# Designing an antibody Fv against translation initiation factor 1A

The target is translation initiation factor 1A from Methanomicrobia.

Target sequence: MFPFPPKGTEEREDEKLANIEETEEVIRVRIPQKRKREVLCIVEKMLGGRRVTVQCVDGIERMARIPGRLKRRQWVQVGDVVIIVPWDFQDAKADLIYRYKRPQAEWLRKKGYLK

Starting VH and VL, each numbered sequentially: VH: QVQLVQSGAEVKKPGSSVKVSCKASGGYFSINTISWVRQAPGQGLEWMGWIARYSGDANYAQKFQGRVIITADESSNTAYMELNSLKSEDTAVYYCAKFPSDSSRPSKKDEEENEDIWGQGTMVTVSS VL: DIVLTQTPLSLPVSLGDQASISCRSSQSLLSSDGENNLHWYLQKPGQSPKLLIYKASNRASGVPDRFSGSGSGTDFTLKISRVEAEDLGVYFCSQLGQDGTVTFGAGTKLELK

Computed backbone of the complex, before any changes:
Amino acid sequence: MFPFPPKGTEEREDEKLANIEETEEVIRVRIPQKRKREVLCIVEKMLGGRRVTVQCVDGIERMARIPGRLKRRQWVQVGDVVIIVPWDFQDAKADLIYRYKRPQAEWLRKKGYLK
Amino acid sequence: QVQLVQSGAEVKKPGSSVKVSCKASGGYFSINTISWVRQAPGQGLEWMGWIARYSGDANYAQKFQGRVIITADESSNTAYMELNSLKSEDTAVYYCAKFPSDSSRPSKKDEEENEDIWGQGTMVTVSS
Amino acid sequence: DIVLTQTPLSLPVSLGDQASISCRSSQSLLSSDGENNLHWYLQKPGQSPKLLIYKASNRASGVPDRFSGSGSGTDFTLKISRVEAEDLGVYFCSQLGQDGTVTFGAGTKLELK
Repeated sequence: MFPFPPKGTEEREDEKLANIEETEEVIRVRIPQKRKREVLCIVEKMLGGRRVTVQCVDGIERMARIPGRLKRRQWVQVGDVVIIVPWDFQDAKADLIYRYKRPQAEWLRKKGYLK
Repeated sequence: QVQLVQSGAEVKKPGSSVKVSCKASGGYFSINTISWVRQAPGQGLEWMGWIARYSGDANYAQKFQGRVIITADESSNTAYMELNSLKSEDTAVYYCAKFPSDSSRPSKKDEEENEDIWGQGTMVTVSS
Repeated sequence: DIVLTQTPLSLPVSLGDQASISCRSSQSLLSSDGENNLHWYLQKPGQSPKLLIYKASNRASGVPDRFSGSGSGTDFTLKISRVEAEDLGVYFCSQLGQDGTVTFGAGTKLELK
């Protein structure tokens, strides 16, 4: 599956989206924005208290805090692919801001984003 | 360029509370934590605490533990500092700030990582 | 908690003088990656503080090269090779997040004789 990151320019290909009647679904995969210091990680361990250990693609293991707006955090499980944002002056800690669904996570693995 | 804009000056009576706002605006957001620092007239800088604005996880200086509440509203890009049980010695300018990152990750694309951003300050005067 | 002790607390100068400000930490600020978590701020009169030197020796963006930082572990120094009028104000050393907290030194007021 190939992601189509949201464009910021034009909708010239809206017929592509509107005319996907060929029964093949396009899976959109959010790509971390480096300008916002977003980092792709895999959940390694549940720590309780809305905290997890994550192994990030930049090579750093972090403790990530799950925000209260995602308070059904039992949905975050070991092996999930997530986006975190490191704390500005404690880089080994971070906020978890997004959890990928399984097809999106599989796409990321296949494309090499998680190596 | 990202800016931190604070709410206006306040005059308070002893025993009351104050809540100062700090809104991040401009450019793309790269601010993940916001600190609060105060400065009494003619005195030095005193760190009060900080908040991770996405998670709402906060850490407080021991001196203020139990009297200060720092919160963040992710949808409005605004952090708040509330100081309770005000005394005359709480008269100060209150700053919000983003401090430089201590990231060990090399980054040529995130040059703001090593910059600080301070709000303009909010004078809080506590008098009878 | 980490304590930062600045000396001197007041530093009267003439324009063009060299100035030197010391900061001593109660605990080592040298991290395992070889960086020192010690930073210098300048607060000019009527303004918010502004970062001057980060990680002991790195000048922040726009800071003139007459400012230099040095030191490691517990002892750090800020030097100004030739003081100009815009350099007057209060200098603070700081550690940012070394122990999960933030600490500032008491400040050094750089002022005209």

Every structure and binding outcome here is a computed prediction, and none has been measured.

## Variant 1

VH takes S to G at positions 30 and 55, D to Q at 57 and S to D at 104. S55 hydrogen-bonds to target D95, D57 rests on target W87, and S30 and S104 only graze the target.

The binder's predicted grip is loosened. No reliable pose emerges. Losing the hydroxyl at 55 may contribute, but the replacements cannot be separated.

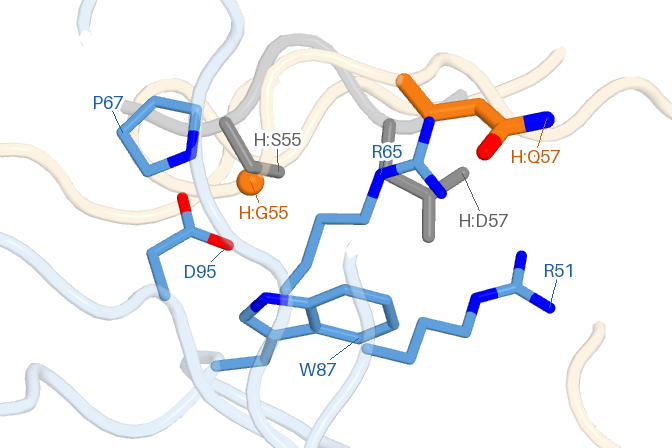
VH S to G at 55 and D to Q at 57, overlaid on the baseline pose near target R65, W87 and D95, with old side chains gray, new ones orange and target residues blue. In every panel, a dashed line is a polar contact in that particular model; a bond that most other predictions lack is treated as absent in the text.

## Variant 2

VH takes D to E at position 57 and E to D at 113. The old residues lie against target W87 and R37, respectively.

With these in place, predicted affinity holds about steady. The longer E57 reaches target R65 for a salt bridge, while the shorter D113 nearly loses R37. The effects may cancel.

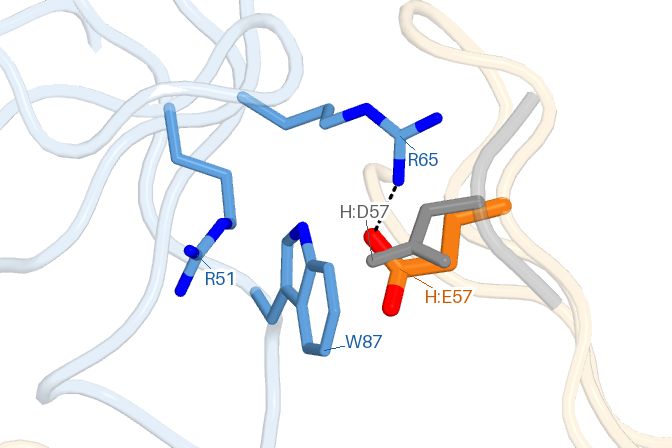
VH D to E at 57, with target R51, R65 and W87.

## Variant 3

VH takes Y to R at position 54, D to N at 102 and S to R at 104; VL takes L to N at 96. Y54 covers target V85, D95 and I97, and D102 meets target F89 and the D88 backbone. S104 and L96 are peripheral.

The modeled complex is destabilized, with no dependable pose. Arginine may be a poor match for the nonpolar V85 and I97.

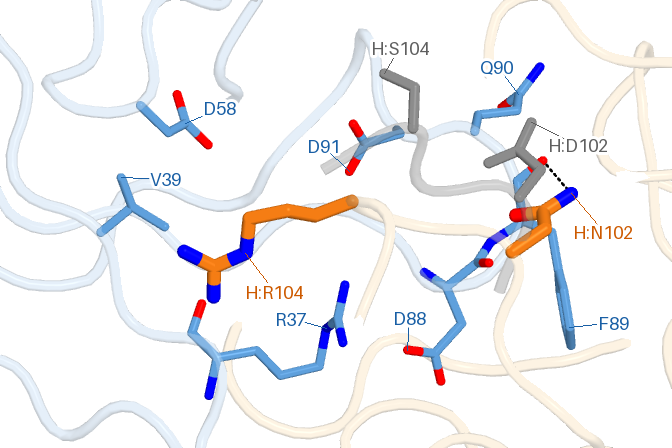
VH D to N at 102 and S to R at 104, with target R37, D88, F89 and D91.

## Variant 4

VH takes S to N at position 55 and F to N at 99. Besides bonding to target D95, S55 touches target R65 and P67; F99 sits against target F89.

Swapped into the baseline, the pair impairs predicted binding. The pose is uncertain, but crowding at 55 or the loss of an aromatic partner for F89 could be responsible.

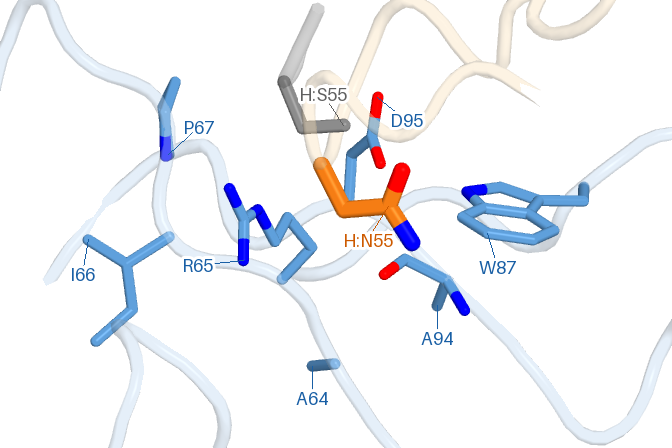
VH S to N at 55, overlaid on the baseline pose near target R65, P67 and D95.

## Variant 5

VH takes Y to T at position 28, N to H at 32, T to S at 33 and Y to R at 54. Y28 touches target R35, N32 and T33 hydrogen-bond along target P86 to D88, and Y54 covers target V85 and I97.

Predicted binding drops. Without a trustworthy pose no cause stands out, though arginine at 54 is shared with variant 3.

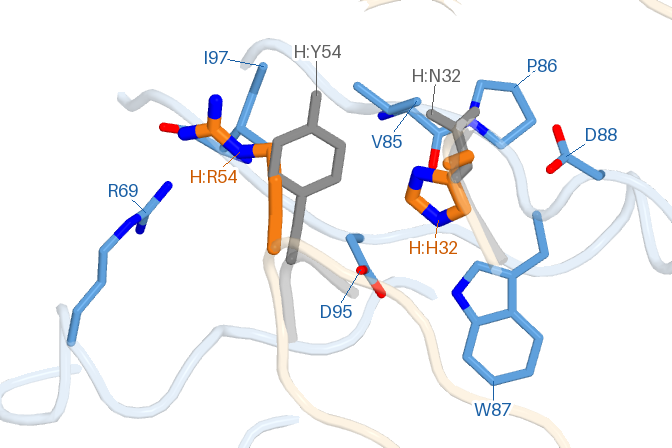
VH N to H at 32 and Y to R at 54, overlaid on the baseline pose near target V85, P86, D88 and I97.

## Variant 6

VH takes D to E at position 57, D to N at 110 and E to Y at 112; VL takes V to I at 102. D57 contacts target W87, V102 grazes target F89, and D110 and E112 have no steady partner.

The predicted grip is tightened, and this becomes the baseline. E57 again pairs with R65, while N110 and Y112 skim the target around R35. VL I102 and L96 now press on F89, and the VL Q98 backbone bonds to target Q90. Since E57 brought no net gain in variant 2, better enclosure of F89 is a plausible contributor.

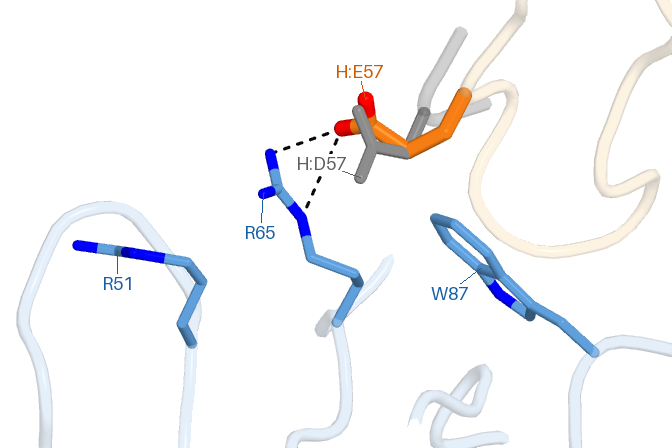
VH D to E at 57, beside target R51, R65 and W87.

## Variant 7

VH takes W to L at position 50 and both F to R at 99 and S to R at 101; VL takes D to G at 99. W50 spans target W87 and F89, F99 meets F89, S101 hydrogen-bonds to target R37, and D99 brushes target Q90.

Predicted affinity falls sharply, and no convincing pose remains. Removing two rings from an aromatic patch and adding positive charge near R37 are both likely liabilities.

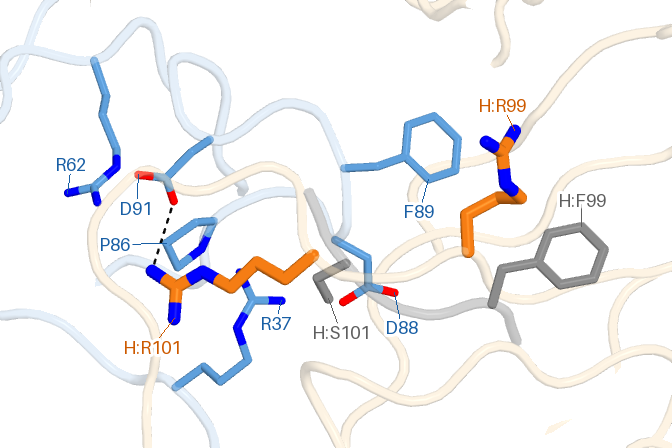
VH S to R at 101 and F to R at 99, with target R37, D88 and F89.

## Variant 8

VH takes T to S at position 33 and S to P at 101. T33 touches target W87 and hydrogen-bonds to target D88; S101 bonds to target R37.

The modeled complex is stabilized, and both replacements enter the baseline. S33 keeps a hydroxyl on D88, and P101 nestles against R37 and D88. VH N32 trades its bonds to P86 and D88 for one to the target K36 backbone, and the VL Q98 bond disappears. Proline may stiffen CDR-H3 usefully, though its effect is not isolated.

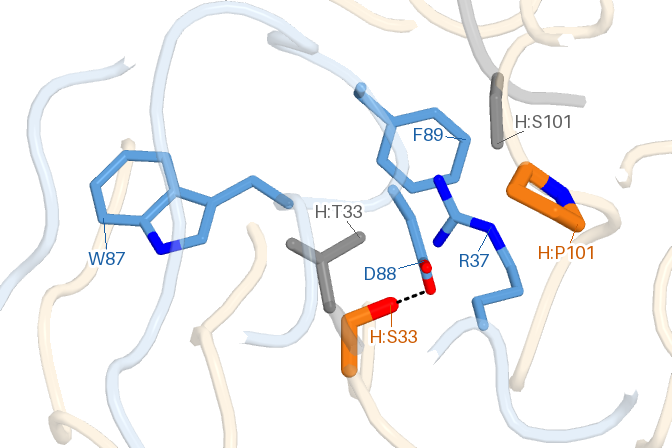
VH T to S at 33 and S to P at 101, with target R37, W87 and D88.

## Variant 9

VH takes A to M at position 52, and VL takes D to Y at 33. A52 touches target W87; D33 has no stable contact.

Together they boost predicted binding and are carried forward. The pose shifts, costing VH Y112 a bond to target D88, but M52 reaches both W87 and D88, and VL Y33 hydrogen-bonds to target D91. Both larger side chains probably fill unused space.

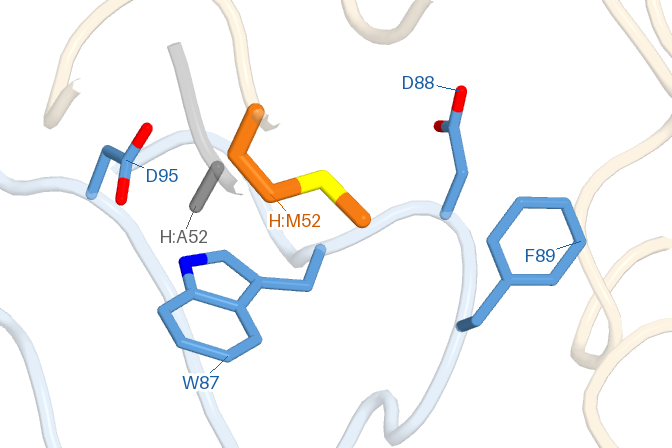
VH A to M at 52, with target W87, D88 and F89.

## Variant 10

VH takes Y to L at position 28, and VL takes L to V at 96. Y28 now only skims target K16 and R35, as L96 does target F89.

Predicted binding stays roughly level, so the baseline stands. L28 makes no lasting contact, and V96 settles against F89 while VH D102 loses F89 and Q90. Both positions seem fairly tolerant.

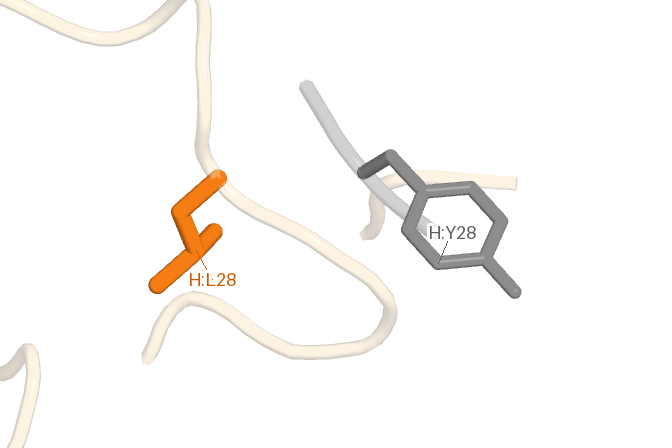
VH Y to L at 28, with the baseline overlaid on the new pose and no target residue close enough to draw.

## Variant 11

VH takes F to I at position 99 and N to Y at 110. F99 now lightly touches target D88 and F89; N110 has no regular partner.

The predicted grip is greatly loosened. I99 does contact F89, and Y110 grazes target R37, but VH N32, Y54 and D102 lose hydrogen bonds to target K36, D95 and Q90. Such scattered losses suggest a disturbed fit across the loops.

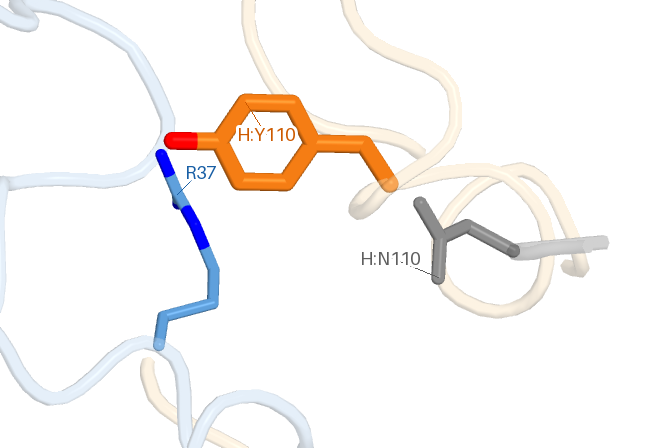
VH N to Y at 110 beside target R37, with the baseline overlaid on the new pose.

## Variant 12

VH takes F to I at position 99 and E to W at 113. F99 borders target D88 and F89, and E113 brushes target K34 and R37.

Predicted affinity falls. I99 meets F89 and W113 finds no partner, while the pose moves and VH D102 again loses Q90. F99 may support the loop with its ring, although it is never replaced alone.

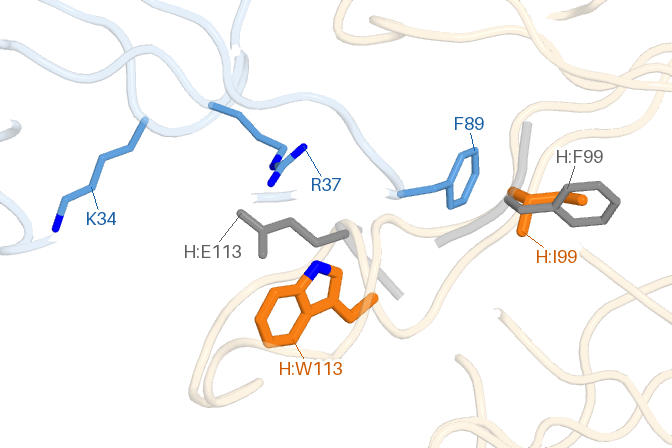
VH F to I at 99 and E to W at 113, with target K34, R37 and F89.

## Variant 13

VH takes Y to R at position 54, S to N at 55 and Y to W at 112; VL takes Y to R at 33. VH Y54 and S55 hold target D95, VL Y33 bonds to target D91, and Y112 is free of the target.

The modeled complex is destabilized. In the shifted pose, R54 keeps only target V85, N55 retains one bond to D95, and W112 stays unengaged. VL R33 forms salt bridges with target D58 and D91 but approaches the positive R62, and VH E74 loses its bridge to target R69. The new charge pairs apparently cannot offset the losses.

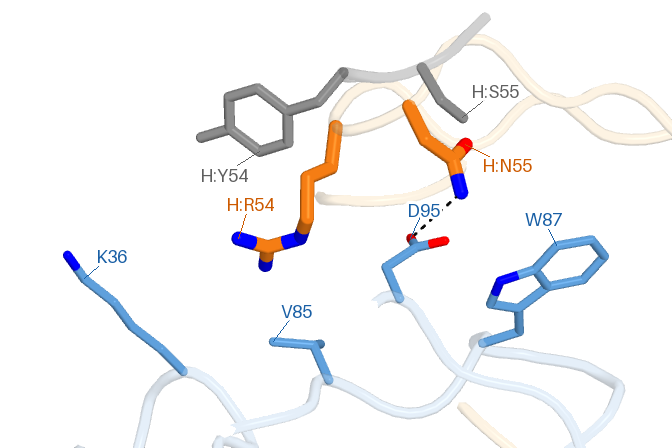
VH Y to R at 54 and S to N at 55 near target V85 and D95, with the baseline overlaid on the new pose.

## Variant 14

VH takes E to Y at position 57 and S to N at 103. E57 pairs with target R65; S103 bonds to target R37 and touches target D91.

The swap hardly alters predicted binding and is not kept. Y57 rests on target W87 without the salt bridge, while N103 bonds to both R37 and D91, and VH E113 pairs with R37. These gains may balance the loss.

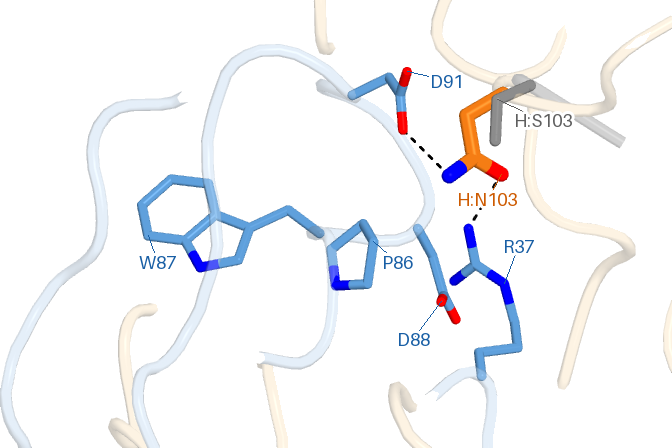
VH S to N at 103, with target R37, D88 and D91.

## Variant 15

VH takes S to T at position 103, and VL takes I to V at 102. S103 sits between target R37 and D91, and I102 leans on target F89.

Predicted binding drops steeply. Neither new residue holds a contact, and VH P101 leaves R37, though VH K98 gains a salt bridge to target D88. Branched threonine may fit worse than serine or asparagine, and valine seems too short for F89.

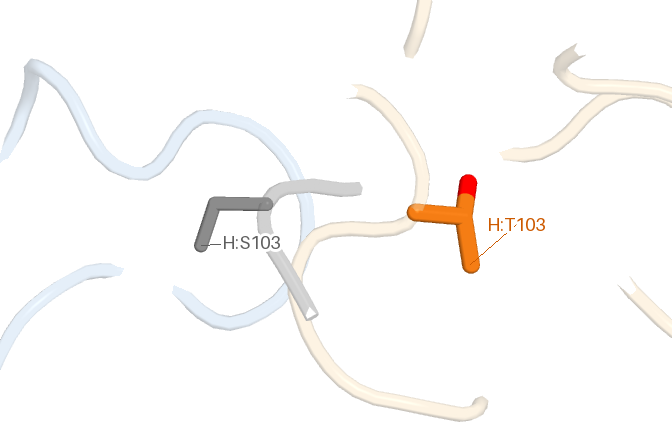
VH S to T at 103, with the baseline overlaid on the new pose and no target residue within drawing range.

## Variant 16

VH takes S to F at position 30, S to E at 33 and P to L at 101; VL takes L to V at 96. S30 touches target K36, S33 and P101 flank target D88, and L96 grazes target F89.

The predicted grip is much weakened, with no credible pose. E33 is a suspect, since it would put negative charge beside D88 where serine and threonine offer hydroxyls.

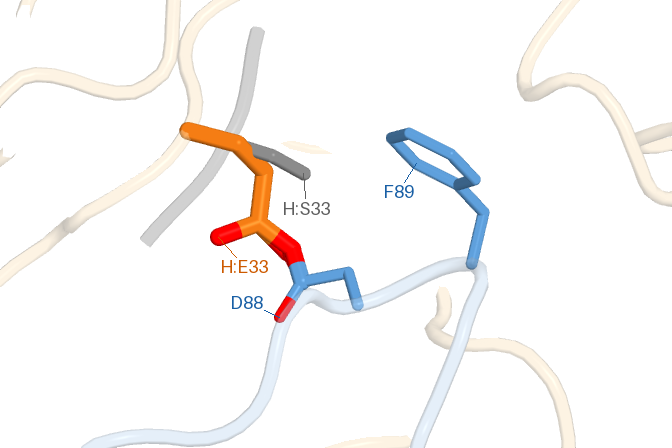
VH S to E at 33, with target D88 and F89.

## Variant 17

VH takes Y to H at position 54 and Y to F at 112. Y54 covers target V85, D95 and I97; Y112 has no steady contact.

Predicted affinity rises, making this the baseline. H54 gives up V85 but keeps I97 and the backbone bond to D95, and F112 remains unengaged. VH F29 and E113 gain contacts with target R35 and R37. A smaller ring may let the loops settle, but the contacts do not clearly explain the gain.

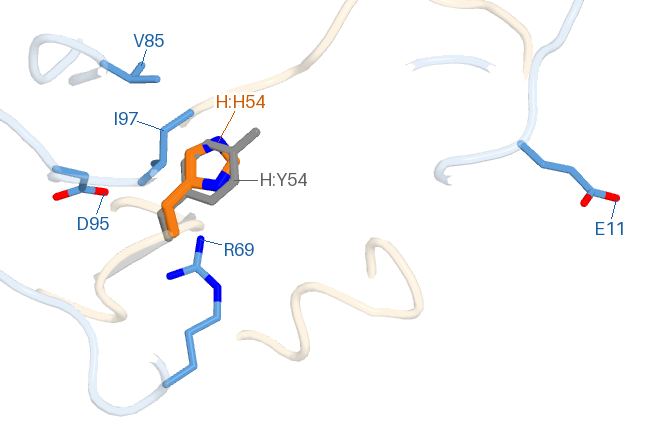
VH Y to H at 54, with target V85, D95 and I97.

## What the target favors

Variant 17 is the best design, with predicted binding far better than the start and a moderately confident interface.

Final sequence: VH: QVQLVQSGAEVKKPGSSVKVSCKASGGYFSINSISWVRQAPGQGLEWMGWIMRHSGEANYAQKFQGRVIITADESSNTAYMELNSLKSEDTAVYYCAKFPPDSSRPSKKNEFENEDIWGQGTMVTVSS VL: DIVLTQTPLSLPVSLGDQASISCRSSQSLLSSYGENNLHWYLQKPGQSPKLLIYKASNRASGVPDRFSGSGSGTDFTLKISRVEAEDLGVYFCSQLGQDGTITFGAGTKLELK

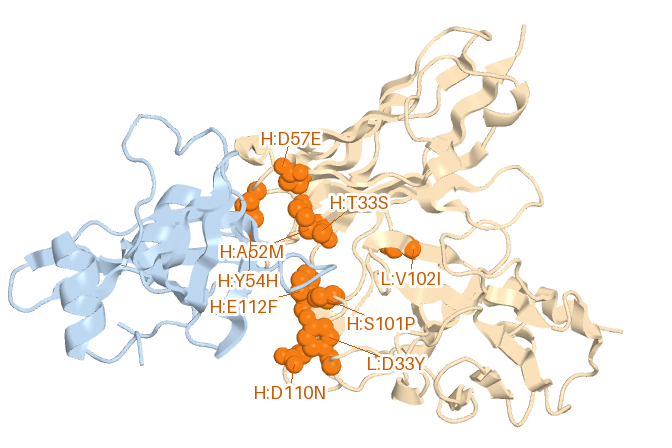
The final complex, with the target pale blue, the binder pale orange and side chains that differ from the start as orange spheres.

The predictions favor aromatic and nonpolar side chains around target W87 and F89, supplied by VH W50 and M52 and VL I102, with VH F99 retained nearby. Target D88, D91 and D95 suit neutral hydrogen-bond donors: serines at VH 33 and 55, and tyrosine at VL 33. A ring at VH 54 covers target I97. Beside target R37, the models favor proline at VH 101 and serine or asparagine at VH 103. Glutamates at VH 57, 74 and 113 complement target R65, R69 and R37, though the bridge from 57 appears dispensable.

The predictions disfavor variants with arginine at VH 54, glycine or asparagine at VH 55, an acid facing D88, or VH W50 or F99 replaced. Because replacements always come in groups, these preferences remain inferences.